A tryptophan just ahead of the CAPC motif is the most distinctive residue at this site on a Micromonosporaceae thioredoxin. It offers a broad aromatic surface, with prolines and charged side chains nearby. The binder is an antibody Fv. All structures and binding effects here are computational predictions, with no experimental measurements behind them.

Target: MTLLAYFSAPWCAPCRKFGPLLTAEAQARGLSVQRFDVDRDARTSAQNGITSVPTVLVWRDGQVVDRFGQLPPAALRERLEAACGR

Starting Fv: VH: QVQLVQSGAEVKKPGSSVKVSCKASGGTSYSYLISWVRQAPGQGLEWMGGIYNVSDTANYAQKFQGRVTITADESTSTAYMELSSLRSEDTAVYYCARTDYSDDEMDTDVPGGMSIWGQGTTVTVSS VL: QSALTQPASVSASPGQSITISCTGTSSDVENLDDVSWYQQHPGKAPKLLIFDDSKRPSGVSHRFSGSKSGNTASLTISGLQAEDEADYYCSSEIKAKTDVFGTGTKVTVL

Co-folded model of the target and the binder:
Amino acid sequence: MTLLAYFSAPWCAPCRKFGPLLTAEAQARGLSVQRFDVDRDARTSAQNGITSVPTVLVWRDGQVVDRFGQLPPAALRERLEAACGR
Amino acid sequence: QVQLVQSGAEVKKPGSSVKVSCKASGGTSYSYLISWVRQAPGQGLEWMGGIYNVSDTANYAQKFQGRVTITADESTSTAYMELSSLRSEDTAVYYCARTDYSDDEMDTDVPGGMSIWGQGTTVTVSS
Amino acid sequence: QSALTQPASVSASPGQSITISCTGTSSDVENLDDVSWYQQHPGKAPKLLIFDDSKRPSGVSHRFSGSKSGNTASLTISGLQAEDEADYYCSSEIKAKTDVFGTGTKVTVL
């Protein structure tokens, strides 16, 4: 089972642009996105080594298999296609 | 709906400190930043620092690091800016301003800039 | 400390359009982020015109538009009116929850 963990914050301008793109591209591929706020979910963020936002973790079978920040649409699609194909 | 009301004008001597208050009224608790911005006579706007309510952490412009302290008291909905070691160049109007953030990234109606400003507090530093 | 540079003044006749540039001049502002624009009339607090590079708050005239590319942002005022005579400031986030204002532009309506 593949899950995307998306770390963001309301004050993060790149997040406001990237979040909708990530949501749409993930939905198109049937991937679930779980959202975390780095200030309200500080413990989870620290446990996952989150030092900047936006950050996406790709979880497959309980393991992180990919990690990336903001990406343009084509690069994002490539990462999500890889998440599905593996 | 949210209004910011600042404390009154102050006249200070060089070497002293000033503490300006900024009280919010009519607002509810959301994620927001309170910024402090000053404007010397005939000059432009200068961002001094701000405090984010969720983490209760302040950030400062490098120019003011070490001289400015920004705090907030959530029980009174009041933010404070204290500037120490005053000199004549600190004579200015000091504004507080509020940036609201949406918890929902799909909500585009919440302004992401400093949309709410206090009336300004004139601080005059003279010997 | 990094700075955003704006032209000191811009003037035009009523009905014309003007564009005010806002350019980053240091490594901290090589790519502008979360650009806002503010209008300030004499003796008044600034008023937000544009946020998130190009978005207009409710109640702000559609005559104001913003854009951004790399280290340069622009404010365009179309259909210039007498009440548009004011000072204009850009701002950009230089790091998380830390902002900087541009040098300011005085707009004169001829």
């Amino acid at each position: 089972m593949t899950l995307l963990a998306y770390f963001s914050a309301p004050w993060c301008a790149p997040c406001r642009k990237f979040g909708p793109l990530l949501t749409a591209e993930a939905q198109a591929r049937g991937l679930s996105v779980q959202r975390f706020d780095v200030d309200r979910d500080a413990r989870t963020s620290a446990q996952n080594g989150i030092t900047s936002v936006p950050t996406v973790l790709v979880w497959r079978d309980g393991q992180v298999v990919d990690r990336f920040g903001q990406l343009p649409p084509a690069a994002l699609r490539e990462r999500l296609e890889a998440a599905c194909g593996r | 709906q949210v209004q910011l009301v600042q404390s009154g004008a102050e006249v200070k001597k060089p070497g002293s400190s000033v503490k300006v208050s900024c009280k919010a009224s009519g607002g509810t608790s959301y994620s927001y930043l309170i910024s402090w911005v000053r404007q010397a006579p005939g000059q432009g706007l200068e961002w001094m620092g701000g405090i984010y309510n969720v983490s209760d952490t302040a950030n400062y412009a490098q120019k003011f690091q070490g001289r400015v302290t920004i705090t907030a008291d959530e029980s009174t909905s009041t933010a404070y800016m204290e500037l120490s070691s005053l000199r004549s160049e600190d004579t200015a109007v000091y504004y507080c301003a509020r940036t609201d953030y949406s918890d929902d990234e799909m909500d585009t109606d919440v302004p992401g800039g400093m949309s709410i400003w206090g009336q300004g507090t004139t601080v005059t530093v003279s010997s | 400390q990094s700075a955003l540079t704006q032209p000191a003044s811009v003037s035009a006749s009523p009905g014309q359009s003007i564009t005010i540039s806002c350019t980053g001049t240091s490594s901290d502002v090589e790519n502008l982020d979360d650009v806002s624009w503010y209008q300030q009339h004499p003796g008044k607090a600034p008023k937000l015109l544009i946020f998130d590079d190009s978005k207009r708050p409710s109640g702000v005239s559609h005559r104001f538009s913003g854009s951004k590319s790399g280290n340069t942002a622009s404010l365009t005022i179309s259909g210039l009116q007498a009440e548009d005579e004011a000072d204009y400031y850009c701002s950009s986030e230089i790091k998380a929850k830390t902002d900087v204002f541009g040098t300011g532009t005085k707009v004169t309506v001829l």

Numbering runs sequentially along each chain, with no antibody scheme applied. At the start, target W11 is surrounded by heavy Y52, heavy Y101, light A96 and light K97. Light D34 and D52 pair with target R16, light D53 with target K17, and heavy E105 with target R35. Heavy S31 and V54 meet target R40.

The first candidate is heavy G112P, and in terms of predicted binding it is an improvement over the starting design. Neither glycine nor proline holds a lasting target contact from this CDR-H3 position. Heavy S31 even loses target P10, and light D52 loses its salt bridge to target R16. The contacts don't explain the gain, though proline may stiffen the loop in a useful shape. This becomes the running best.

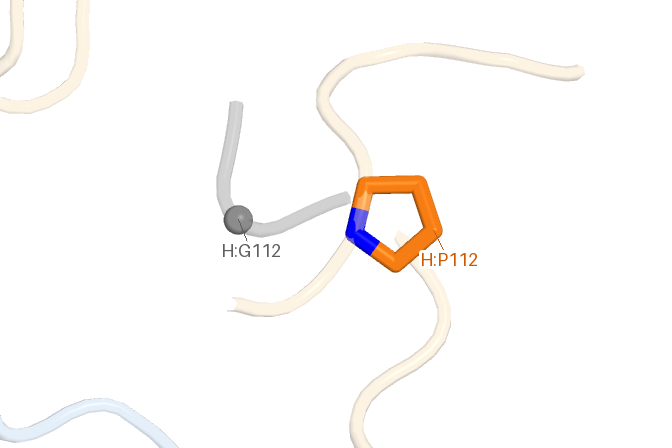
Heavy G112P has no target residue close enough to draw; close-ups show old side chains in gray, new ones in orange and target residues in blue. In every panel, a dashed line is a polar contact in that particular model; some don't hold up in repeat predictions, and the text doesn't count them.

From what the model says, heavy S31Y with heavy D107E likely diminishes binding. In CDR-H1, the tyrosine keeps the hydrogen bond to target R40 and adds contact with target P10, while heavy P112 reaches target R16. Position 107 in CDR-H3 stays out of contact with either acid. Nothing there accounts for the decline, and neither mutation is kept.

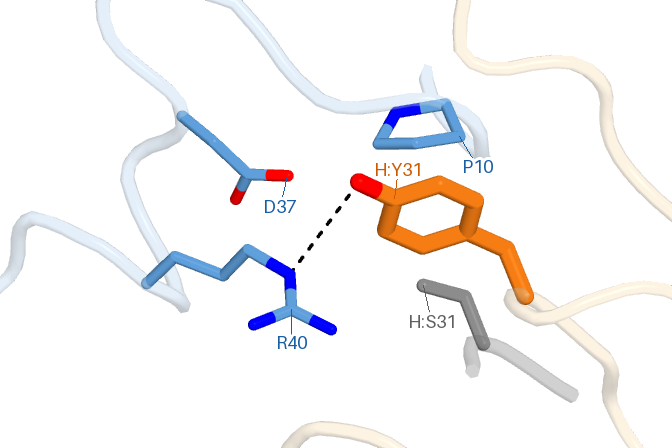
Heavy S31Y with target P10, D37 and R40.

The affinity of the heavy Y52D, light K97V candidate is estimated to be far lower than that of the running best. Both original residues lie against target W11, and heavy Y52, in CDR-H2, also meets target D39. The mutant cannot be placed reliably, so its contacts are unknown. Stripping cover from the tryptophan while putting an acid near target D39 is a plausible cause. The pair is dropped.

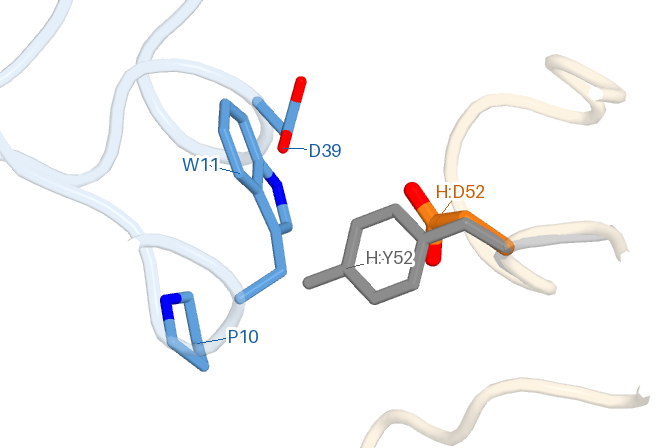
Heavy Y52D, laid onto the earlier design's pose, with target P10, W11 and D39.

If the binder is given light E93M and light K97R, both in CDR-L3, it is predicted to bind the target better. Glutamate 93 grazes target W11 and A13, and methionine grazes only W11. Arginine 97 rests against W11 as lysine does. Elsewhere, heavy P112 meets target R16 and light D52 regains its salt bridge there. An uncharged chain and a flat guanidinium group may both suit an aromatic neighbor, but their shares can't be separated. Both carry forward.

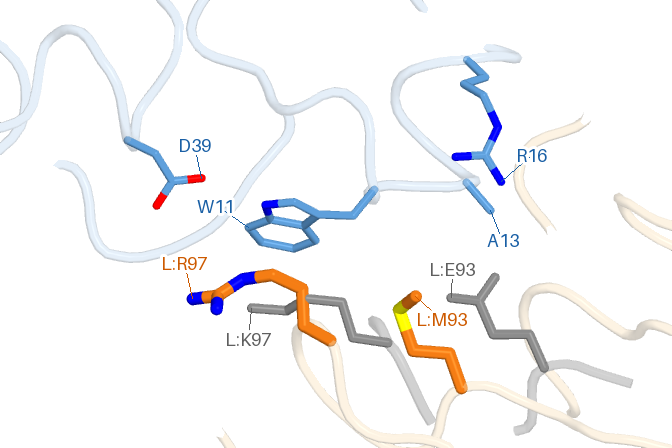
Light K97R and E93M with target W11, A13, R16 and D39.

In terms of modelled binding, heavy S55T with heavy G113A is a step up from the running best. Position 55 in CDR-H2 touches target D39 before and after, while position 113 in CDR-H3 makes no regular contact. Heavy E105 now leans on target R16, and light D33 on target P14. Each mutation adds a methyl group and restricts the backbone, which could help settle the loops. Both are retained.

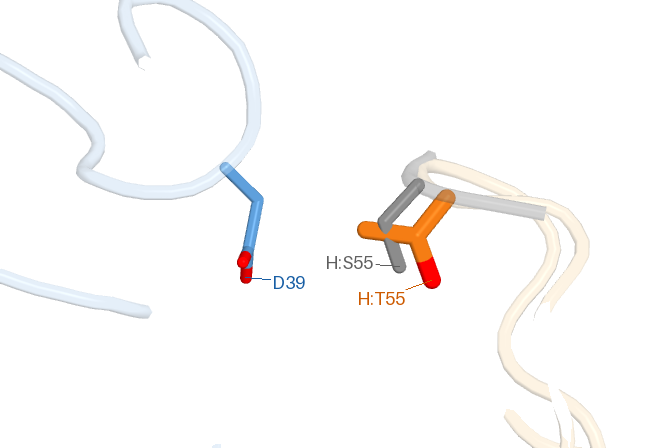
Heavy S55T with target D39.

The model suggests that heavy D56G, light A96E and light D99Y together enhance binding. Only light 96 has a persistent target contact, lying against W11 as either alanine or glutamate. Light D34 picks up a salt bridge to target R16 that the running best lacks. Meanwhile, light D33 loses a backbone hydrogen bond to target K17, and light M93 eases away from W11. With such mixed changes, no single mutation earns the credit. All three enter the running best.

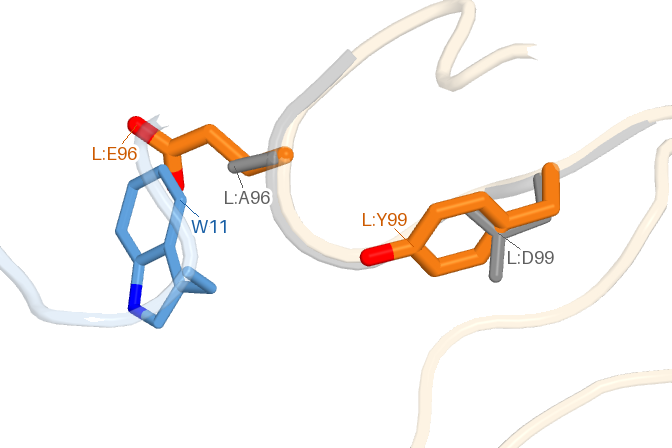
Light A96E and D99Y with target W11.

For light D33E, estimated affinity is close to that of the running best. This CDR-L1 aspartate only brushes target A13 and P14, whereas the longer glutamate settles against P14. That extra contact at the rim seems to be worth little, so aspartate stays.

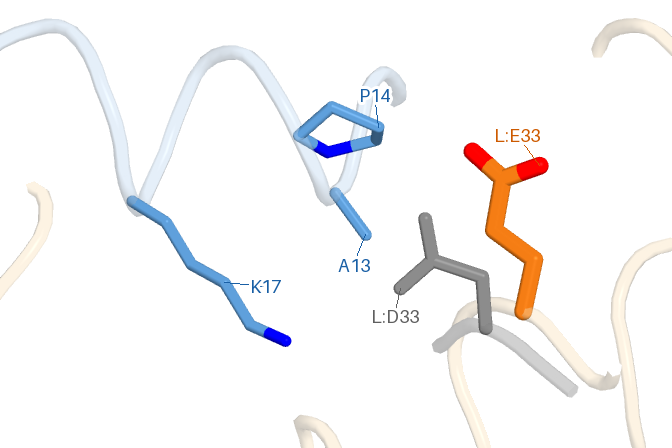
Light D33E with target A13, P14 and K17.

Given light M93D, the binder is expected to bind much worse. Methionine's faint contact with target W11 gives way to a faint one with target A13, and the pose shifts. Heavy E105 loses target P20, and light R97 loses the salt bridge it makes to target D39 in the running best. A short carboxylate may be hard to accommodate beside these nonpolar residues, perhaps harder than the original, longer glutamate. Methionine remains.

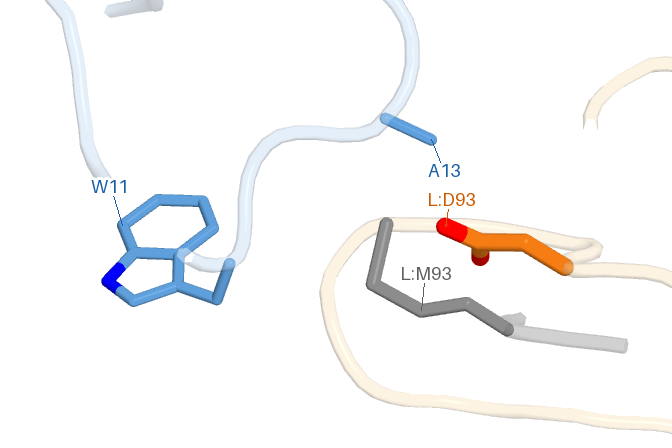
Light M93D with target W11 and A13.

In terms of predicted binding, combining heavy Y30Q, heavy P112E and light E96M is a large step backward. Heavy 30 in CDR-H1, previously out of contact, gains a backbone hydrogen bond to target R40. Heavy 112 keeps its contact with target R16 and adds a salt bridge, although heavy E105 loses touch with that arginine. Light 96 still rests on target W11. Giving up proline's rigidity may outweigh the new bonds, but the other mutations could contribute. None is adopted.

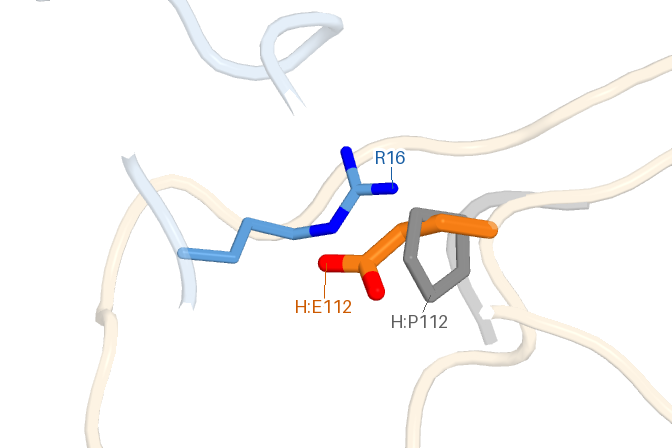
Heavy P112E with target R16.

From what the model says, heavy Y52R with heavy T55L likely diminishes binding severely. The original residues cover target W11 and D39, but the mutant docks differently. Arginine hydrogen-bonds to the backbone of target R35 and touches target F36, while leucine lies among target F7, F36, T44, N48 and W59. These contacts probably reflect loss of the original fit, and the candidate is set aside.

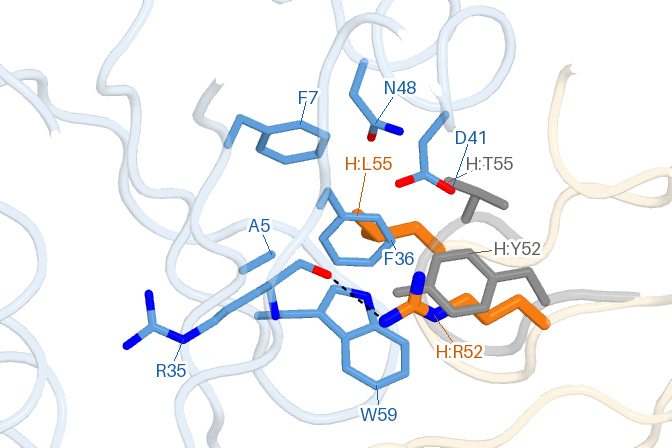
Heavy T55L and Y52R, with the old binder laid onto the new pose, near target A5, F7, R35, F36, D41, N48 and W59.

With heavy Y52H alone, affinity is estimated to be far below that of the running best. The smaller, more polar ring only skims target W11 and D39. Heavy S31 and V54 both let go of target R40, and light R97 loses its salt bridge to target D39. This isolates position 52 and suggests that tyrosine's larger ring supports the neighboring contacts too. Tyrosine stays.

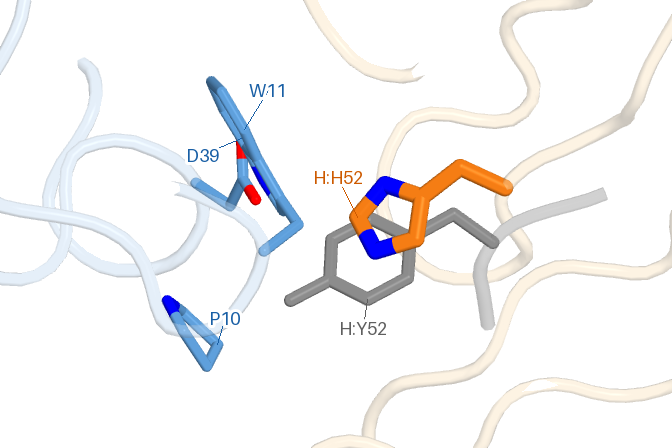
Heavy Y52H with target P10, W11 and D39.

If the binder is given heavy V54L, it is predicted to bind worse. This CDR-H2 valine touches target D39 and R40, but leucine keeps only D39, and the hydrogen bond from heavy S31 to R40 disappears. The longer side chain may nudge the arginine out of place. Valine is kept.

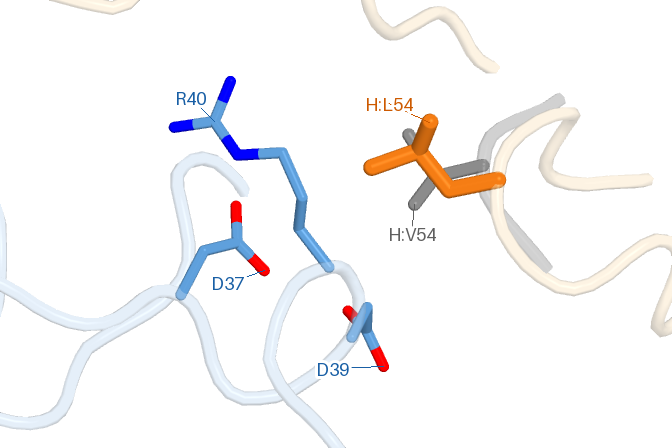
Heavy V54L with target D37, D39 and R40.

In terms of computed binding, heavy Y30H is neither a gain nor a loss. Tyrosine has no lasting target contact, while the histidine variant makes a backbone hydrogen bond to target R40. That bond brings no evident benefit, and the running best is unchanged.

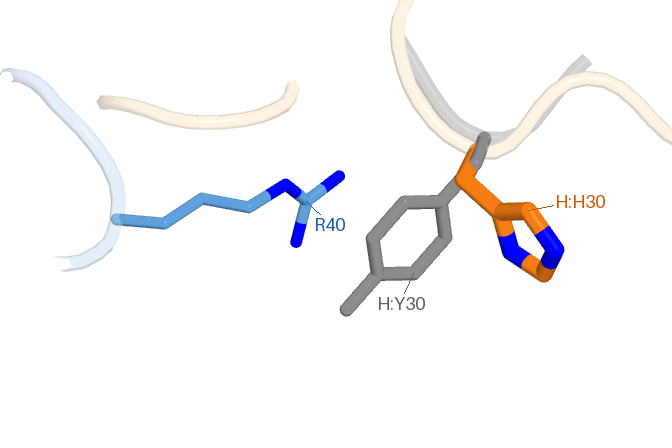
Heavy Y30H with target R40.

The model suggests that heavy V54A with light D33T has little effect on binding. Alanine gives up target D39 but holds on to target R40, and threonine skims target A13 without reaching P14. Unless the two effects cancel, heavy 54 seems to tolerate shrinking better than growing, perhaps because the R40 contact survives. Neither mutation is taken up.

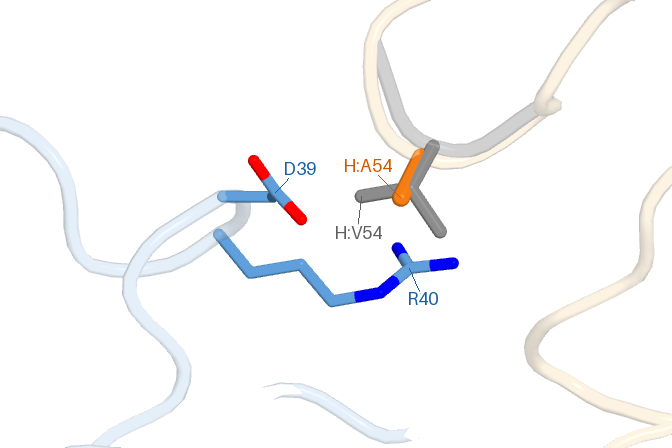
Heavy V54A with target D39 and R40.

The heavy Y30G, heavy Y52H, light D33N candidate has a much lower estimated affinity than the running best. Histidine touches target D39 but no longer W11. Glycine just reaches target R40, and asparagine brushes target A13 and P14 as aspartate does. Heavy S31 trades its R40 hydrogen bond for contact with target P10, and heavy E105 loses target R16 and P20. A new salt bridge from heavy D103 to R40 and closer contact between light M93 and W11 don't compensate. Y52H is the likeliest cause, given its result alone, and all three are discarded.

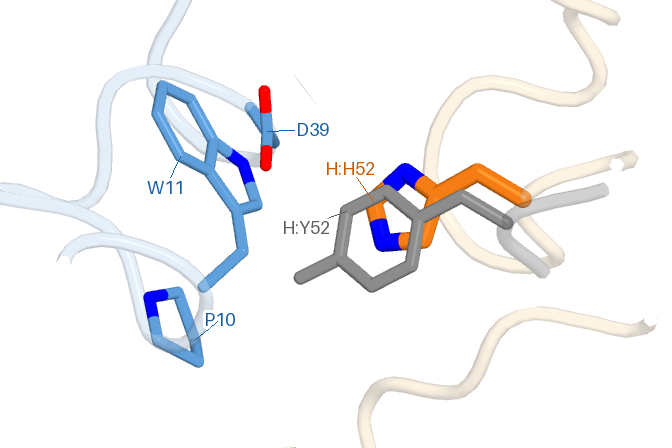
Heavy Y52H with target P10, W11 and D39.

Given heavy Y30A, the binder is expected to bind about the same. Alanine gains the backbone hydrogen bond to target R40 also seen with histidine and glutamine, so that bond apparently needs no particular side chain. The running best stands.

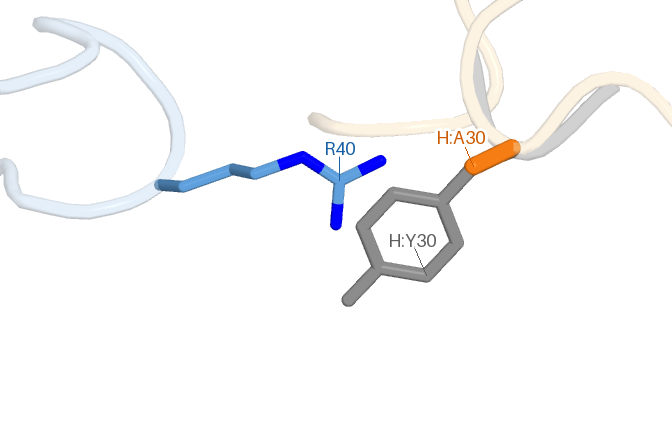
Heavy Y30A with target R40.

The best design overall carries heavy S55T, D56G, G112P and G113A, plus light E93M, A96E, K97R and D99Y. It is predicted to bind far better than the starting Fv, with a confidently modelled interface.

Final Fv: VH: QVQLVQSGAEVKKPGSSVKVSCKASGGTSYSYLISWVRQAPGQGLEWMGGIYNVTGTANYAQKFQGRVTITADESTSTAYMELSSLRSEDTAVYYCARTDYSDDEMDTDVPPAMSIWGQGTTVTVSS VL: QSALTQPASVSASPGQSITISCTGTSSDVENLDDVSWYQQHPGKAPKLLIFDDSKRPSGVSHRFSGSKSGNTASLTISGLQAEDEADYYCSSMIKERTYVFGTGTKVTVL

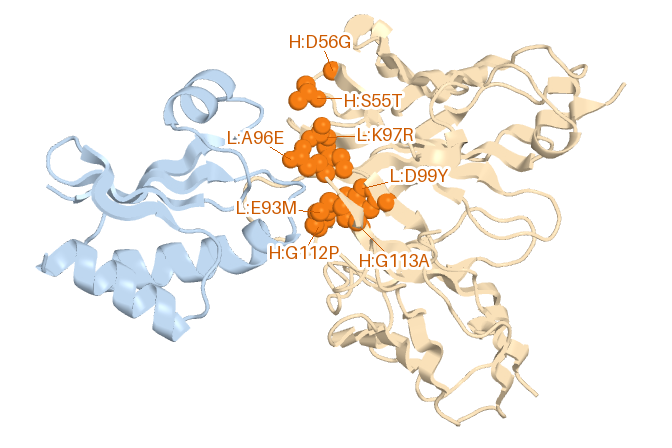
The whole final complex, with the target in pale blue, the binder in pale orange and side chains that differ from the start as orange spheres.

What the predictions favor is, above all, a well-enclosed target W11. That means tyrosine at heavy 52, joined by heavy Y101 and the long side chains of light E96 and R97, with the arginine also pairing with target D39. Uncharged methionine suits light 93. Beside target D39 and R40, the favored residues are compact: heavy S31, V54 and T55. The target's basic residues are met by acids, with light D34 and D52 at R16, light D53 at K17 and heavy E105 at R35, though those acids are never varied here. In CDR-H3, proline is favored at heavy 112, while heavy 30 and light 33 look permissive.

The predictions argue against replacing heavy Y52, putting aspartate at light 93 or enlarging heavy 54 to leucine. They also caution against choosing mutations just for an added hydrogen bond or salt bridge, since here such additions often come with unchanged or weaker predicted binding.